# Design review: a minibinder against a Chloroflexota acyltransferase domain protein

The binder covers a largely hydrophobic surface, edged with charged residues, on a phospholipid/glycerol acyltransferase domain-containing protein from Chloroflexota. Target helices form most of this surface, with strands and loops completing it. The binder has 63 residues and lays two helices across the site.

Target sequence: MRPEDKENLALLRDHLRRHSAVVYFNHLFLGDGPLVITLLLDILGDSIRAISAVESRKHYDFSRDPVNASILRLAHPLGIRLFPVVQHYDRDAYSYAERMRGLRNLVKGAREILGQPGGIVVIAPEGTRSPDGALQKAQSGIAHLDRYGNSVCFFPVALIPKDNFKRGVSFGSIFELKTGRPFLAREILPEIPEGLSLADGMMLRLARLLPEGMRGFYAPYLNDR

Starting binder: MDDKENFEFFSKLLSEFKEELIKAFEKMKKNGASEEEMEKYLDSITEKFAKFLLKKLKEMRQR

Backbone model:
């Protein structure tokens, strides 16, 4: 990790003493969420009061995804609270009642986590794995998390494969990790290009950490000067 | 260990864990195990790995 990554983590650690954070990352493979969370537990340790992750509901069903259902079960012994959410592409596999219960549990749980010092919510704002390793347009959900705590900061984490990315081939890959400076949502409002949302503004901070070829949807908005 | 070495270490551990789960699932499926038997076995692998991972996280924080 770069010297500035140590500075960014120190700022995040300091922020967590009195406030909470949303950690977000680019989604490359099904194991990247657990990897990010394990790293947070290692680096931030005692600064974490409560940690949670937003995950796609289908990965909890052993019959649909047995390997990933087993991986997600690491959460319980590690003390990680999971928020299963039914994605739009998968809505027909679950009843309306199940979908709404997932959303209500997410809102209630996120308020509990982010409403306390040292609370962390981890999310991949793309909602799906990137098919080519390039950043996709964010779903709006990350921006809604801002209202669930006092002075919630947003902390981008970039996962950069050392070799060329290929979808579905992530075992044994070596990743470089880069972080951005923690920021408050209000601090980036003036910087958001016309036509983009707050969630997109947050993704631009993540995109700046990525090599040009991984910036995807956000590449046109980042001038190399 | 610095943060780069820790990141690579945990990435390798999680990769090996996922590979172990895939191999176990494929072996049990080939042997005609029921979904319930496969789930129980994969859960046992996950539980053992969780204990190991927690031990490693604790050891690194005490350095």
């Amino acid at each position: 990790m770069r010297p500035e990554d140590k500075e960014n983590l120190a700022l995040l650690r300091d922020h967590l003493r009195r406030h909470s954070a949303v950690v977000y990352f680019n989604h490359l493979f099904l194991g990247d969420g657990p990897l990010v969370i394990t790293l947070l537990l290692d680096i931030l340790g005692d600064s974490i009061r409560a940690i949670s992750a937003v995950e796609s509901r289908k990965h909890y069903d052993f019959s649909r995804d047995p390997v990933n259902a087993s991986i997600l079960r690491l959460a319980h012994p590690l003390g990680i609270r999971l928020f299963p959410v039914v994605q739009h592409y998968d809505r027909d596999a679950y009843s309306y009642a199940e979908r709404m219960r997932g959303l209500r549990n997410l809102v209630k749980g996120a308020r509990e986590i982010l409403g306390q010092p040292g609370g962390i919510v981890v999310i991949a704002p793309e909602g799906t794995r990137s098919p080519d390793g390039a950043l996709q347009k964010a779903q709006s959900g990350i921006a809604h998390l801002d209202r669930y705590g006092n002075s919630v900061c947003f902390f981008p984490v970039a996962l950069i494969p050392k070799d060329n990315f290929k979808r579905g081939v992530s075992f044994g890959s070596i990743f470089e990790l880069k972080t951005g400076r923690p920021f408050l949502a209000r601090e980036i409002l003036p910087e958001i290009p016309e036509g983009l949302s707050l969630a997109d503004g947050m993704m631009l901070r993540l995109a700046r950490l990525l090599p040009e070829g991984m910036r995807g949807f956000y590449a046109p908005y980042l001038n190399d000067r | 260990m610095d943060d780069k070495e820790n990141f690579e270490f945990f990435s390798k551990l999680l990769s090996e864990f996922k590979e172990e789960l895939i191999k176990a699932f494929e072996k049990m499926k080939k042997n005609g195990a029921s979904e319930e038997e496969m789930e129980k076995y994969l859960d046992s692998i996950t539980e053992k790995f969780a204990k190991f991972l927690l031990k490693k996280l604790k050891e690194m924080r005490q350095r």

All structures and outcomes here are computed predictions, untested by experiment. Target residues are labelled as such; all others belong to the binder.

## 1. N6->H and L14->F

With N6->H and L14->F, predicted binding improves over the start. Both lie in helix 1. H6 keeps the hydrogen bond to target D42 and also packs against it. L14 touches only target L35, whereas F14 reaches target P34, L35, T38, L74 and F171. The ring plausibly fills a hydrophobic hollow, although neither mutation is tested alone. This variant becomes the running best.

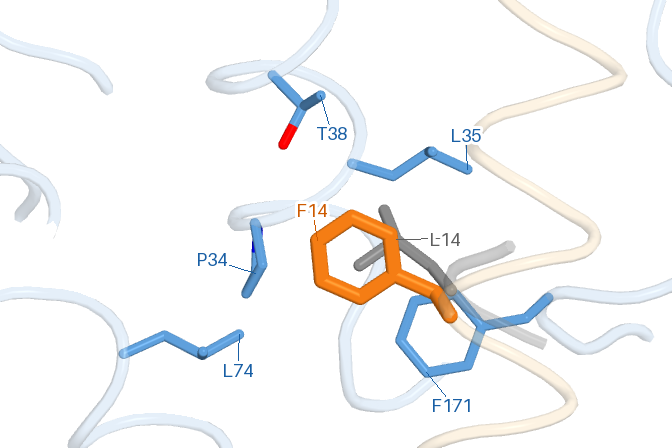
L14->F, with the old side chain gray, the new one orange, and target P34, L35, T38, L74 and F171 blue. The close-ups each come from a single predicted structure, whose polar contacts are dashed; the text follows the consensus of the predictions, so the two can differ.

## 2. S11->G, E35->D, E39->H and L53->V

The bottom line on S11->G, E35->D, E39->H and L53->V is far poorer predicted binding. The variant cannot be placed reliably, so its contacts are unknown. Possible costs include the hydrogen bond from S11 to the backbone of target F171 and the salt bridge from E39 to target R73. The running best stands.

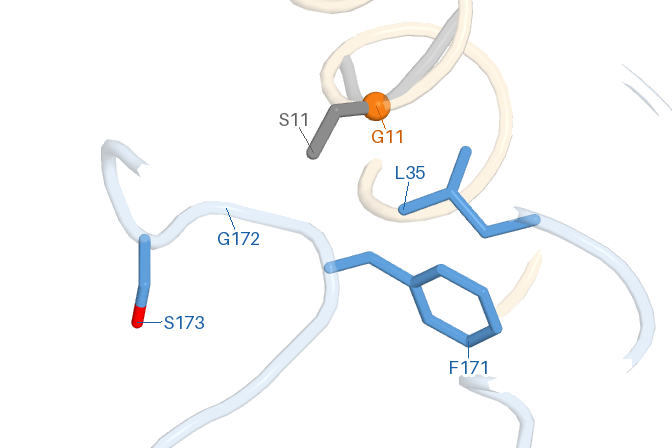
S11->G beside target L35, F171, G172 and S173.

## 3. S15->A and K18->H

In the computational screen, S15->A and K18->H are predicted to leave binding about the same. Both helix 1 positions still touch target F171. H18 loses contact with target I71, but L21 picks it up, perhaps compensating. The pair is not adopted.

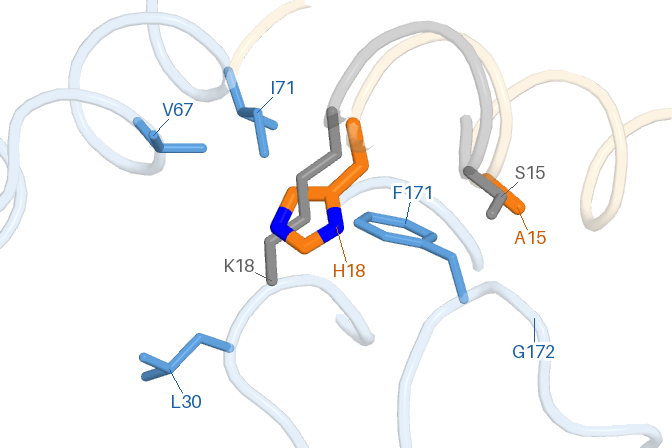
K18->H and S15->A near target V67, I71 and F171.

## 4. F17->L and F25->G

Given F17->L and F25->G, modelled binding drops. In helix 1, F17 rests against target I71 and L74, which L17 only grazes, and G25 gives up the contact with target P66. V-shaped leucine offers less surface than a ring and glycine has no side chain, so lost packing is a likely cause. Neither is kept.

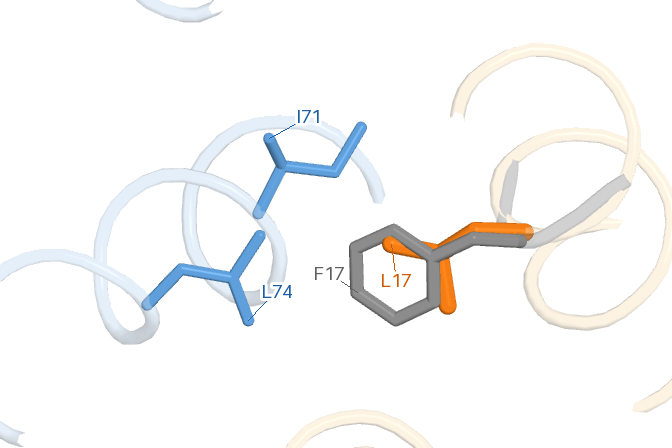
F17->L beside target I71 and L74.

## 5. F17->L, E35->F, A50->F and R63->L

When evaluated together, F17->L, E35->F, A50->F and R63->L badly hurt predicted binding. No dependable complex emerges. A50, in helix 2, sits against target P77, where a ring may not fit, and the smaller L17 may again weaken packing. E35 normally touches target F62 and S63, while R63 has no lasting contact. All are discarded.

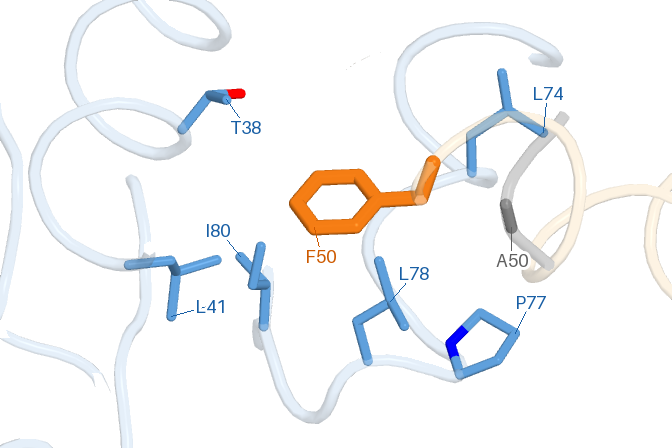
A50->F among target L74, P77 and L78.

## 6. K18->W, E39->L, F49->Y and A50->Y

As for K18->W, E39->L, F49->Y and A50->Y, predicted binding suffers greatly. The binder's placement is uncertain, leaving only the old contacts as clues. Leucine cannot preserve the salt bridge from E39 to target R73, and the other mutations add bulk near target I71, L74 and P77, possibly crowding the interface. The running best is unchanged.

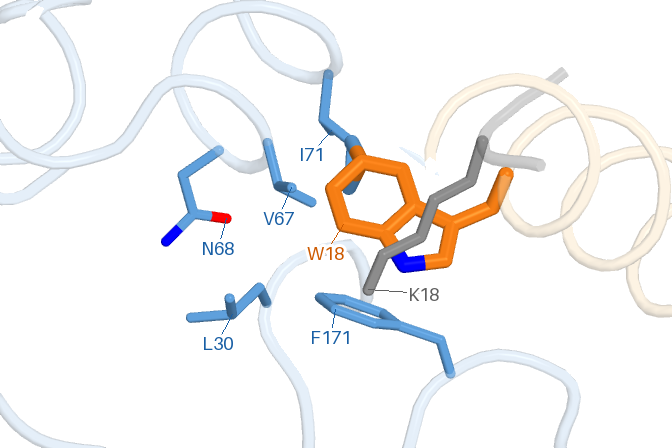
K18->W near target V67, I71 and F171.

## 7. S15->R, L21->V, D43->Q and F49->G

The verdict on S15->R, L21->V, D43->Q and F49->G is much poorer computed binding. There is no trustworthy bound structure. Shrinking L21 and F49 probably sacrifices packing against target V67, S70 and L74, and neutral Q43 cannot form a salt bridge with target R73. None carries forward.

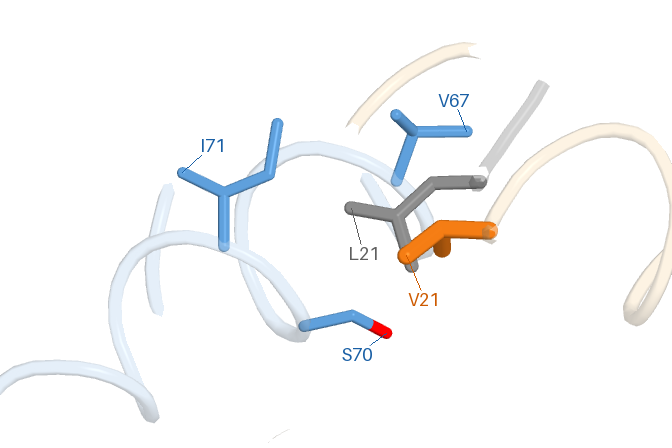
L21->V beside target V67, S70 and I71.

## 8. K4->L, E39->N, E47->A and L57->D

In the screen, K4->L, E39->N, E47->A and L57->D are predicted to weaken binding sharply. The binder finds no convincing position. Removing the positive charge near target K162 looks helpful, but N39 forfeits the salt bridge to target R73, and D57 puts an acid where leucine meets target L41 and D42, inviting repulsion. The set is dropped.

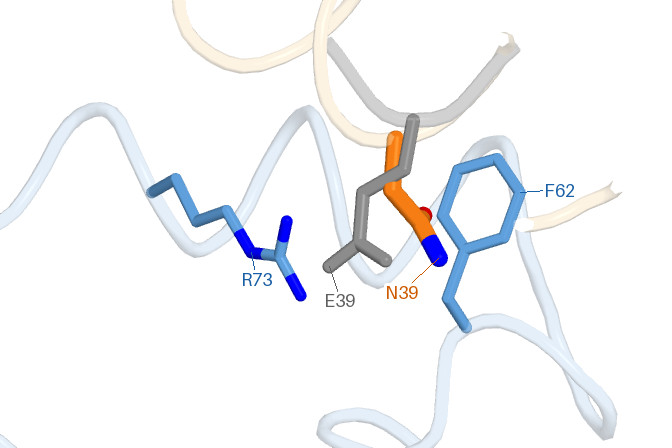
E39->N with target F62 and R73, the variant overlaid on the earlier design's pose.

## 9. D3->I, K4->D, E8->N and T46->V

Given D3->I, K4->D, E8->N and T46->V, predicted binding rises. At the start of helix 1, I3 replaces an acid close to target D42 and packs against target M1, L39 and L177. D4 removes the like-charge pairing with target K162 and hydrogen-bonds to the backbone of target L177. Where E8 merely brushes target I174, N8 packs against it and bonds to the backbone of target F175. Short polar side chains thus seem to suit this strand.

In helix 2, V46 gives up threonine's hydrogen bond but still touches target S70, R73 and L74. The four share the credit and enter the running best.

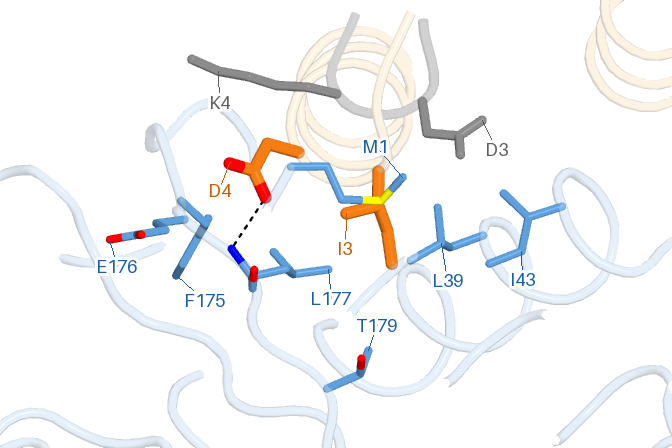
D3->I and K4->D with target M1, L39, E176 and L177.

## 10. D2->E and F10->R

On evaluation, D2->E and F10->R severely hurt modelled binding. E2 retains the contacts of D2 with target M1. R10 still touches target T38 and trades packing against target D42 for a salt bridge, while L53 loses target T38. A charge pair may be poor compensation for the ring here, since partly burying arginine is costly. Neither is retained.

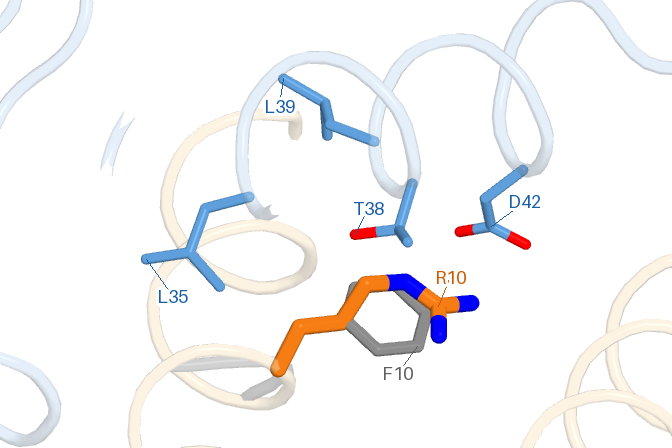
F10->R beside target L35, T38, L39 and D42.

## 11. F17->Y, F25->I, L57->D and R61->H

With F17->Y, F25->I, L57->D and R61->H, predicted binding suffers heavily. Y17 and H61 gain hydrogen bonds to the target backbone, and I25 adds contact with target V67. However, H61 loses arginine's salt bridge to target D46, and D57 replaces hydrophobic packing with a negative charge beside target D42. These costs may outweigh the gains. The running best holds.

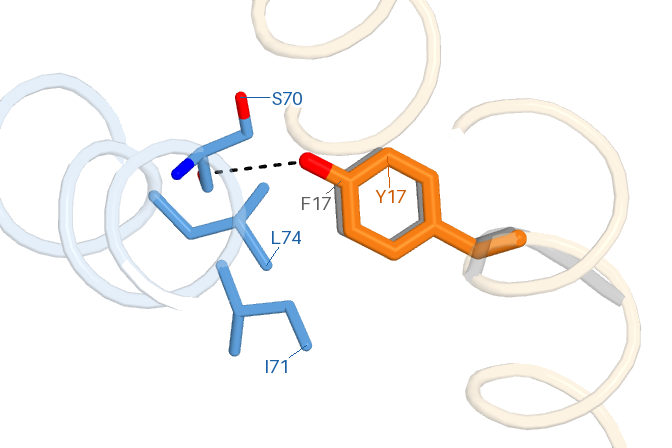
F17->Y with target S70, I71 and L74.

## 12. L42->E and D43->E

The bottom line on L42->E and D43->E is poorer predicted binding. In helix 2, E42 keeps contact with target F62, adding a hydrogen bond to target S70 and a salt bridge to target R73. Meanwhile, E43 loses the bridge that D43 makes to that arginine. The bridge merely moves, perhaps at the price of burying an acid. The pair is set aside.

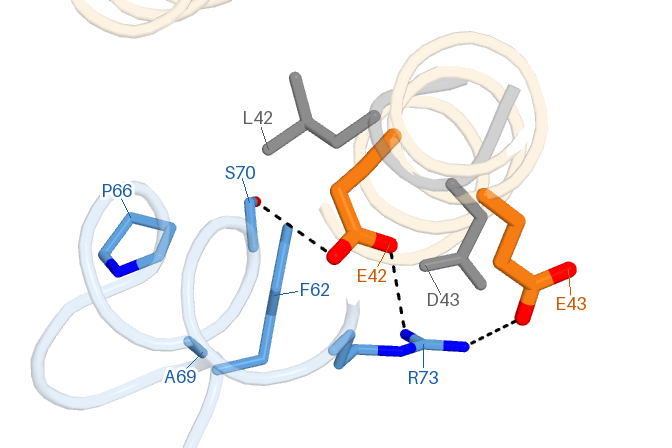
L42->E and D43->E near target F62, S70 and R73.

## 13. F7->R, F10->A, E35->D and F49->K

The screen predicts that F7->R, F10->A, E35->D and F49->K greatly weaken binding. The bound arrangement is unresolved. F7 normally nestles among target L35, V36, L39, L159, F175 and L177, a nonpolar pocket ill suited to arginine. Losing the rings against target T38 and L74 probably compounds the damage. Nothing is kept.

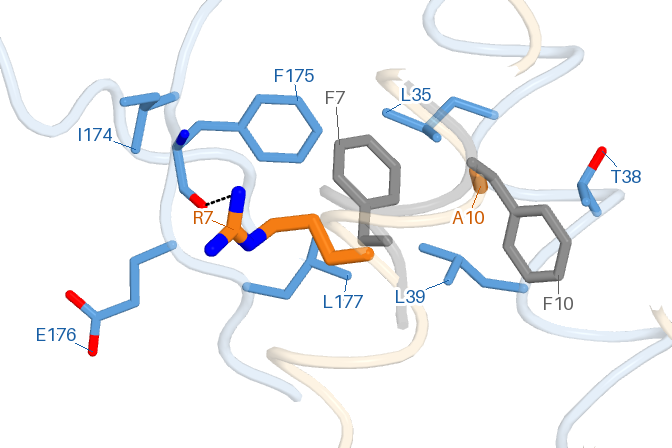
F7->R and F10->A with target L35, T38, L39, F175 and L177.

## 14. F10->Y, K18->H and L42->H

Given F10->Y, K18->H and L42->H, computed binding rises. Y10 preserves ring packing against target T38 and D42 while adding a hydrogen bond to the latter. H42 keeps target F62 and reaches target S70, whereas H18 loses target V67. Adding contacts while preserving packing at positions 10 and 42 may explain the gain, but no mutation is isolated. All three join the running best.

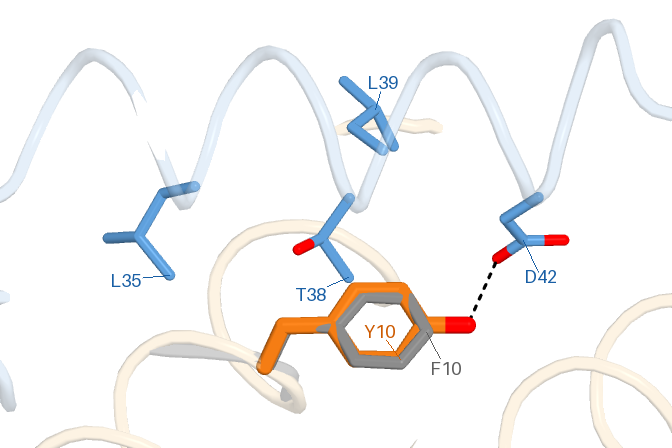
F10->Y beside target L35, T38, L39 and D42.

## 15. E19->D, F25->Y, M38->I and L57->I

Evaluated as a group, E19->D, F25->Y, M38->I and L57->I help predicted binding. Late in helix 2, I57 keeps target L41 and D42 and adds target T38. Y25 and I38 retain their respective partners, target P66 and F62, and position 19 still makes no stable contact. H42 also gains a hydrogen bond to target S70. These modest changes do not single out a cause. All four carry forward.

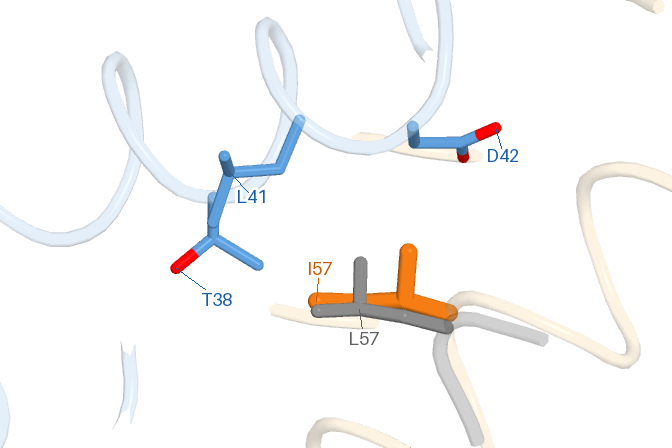
L57->I with target T38, L41 and D42.

## The resulting design

The trial 15 design is the overall best, combining the mutations of trials 1, 9, 14 and 15. It is predicted to bind far better than the start, with a confidently modelled interface.

Final binder: MDIDEHFNFYSKLFSEFHDELIKAYEKMKKNGASEEEIEKYHDSIVEKFAKFLLKKIKEMRQR

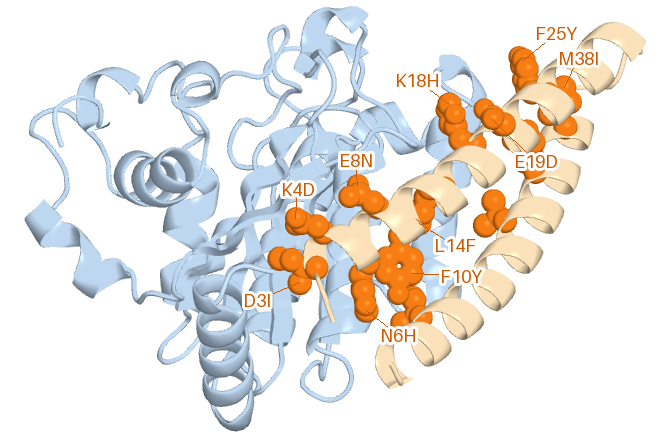
The final complex, with the target pale blue, the binder pale orange and side chains that differ from the start as orange spheres.

## What this target wants

Because mutations come in groups, preferences at single positions are inferences. In helix 1, the predictions favor aromatic rings at 7, 14 and 17 against the target's hydrophobic surface, and tyrosine at 10 to both pack and hydrogen-bond with target D42. They also favor a hydrophobe at 3 and short polar side chains at 4 and 8 that reach the target's strand backbone.

In helix 2, they favor E39 and D43 paired with target R73, histidine at 42, a ring at 49, a small residue at 50 and an aliphatic one at 57. They argue against charges at 7, 10, 42, 49 or 57, bulk at 50, and shrinking the hydrophobic side chains at the interface.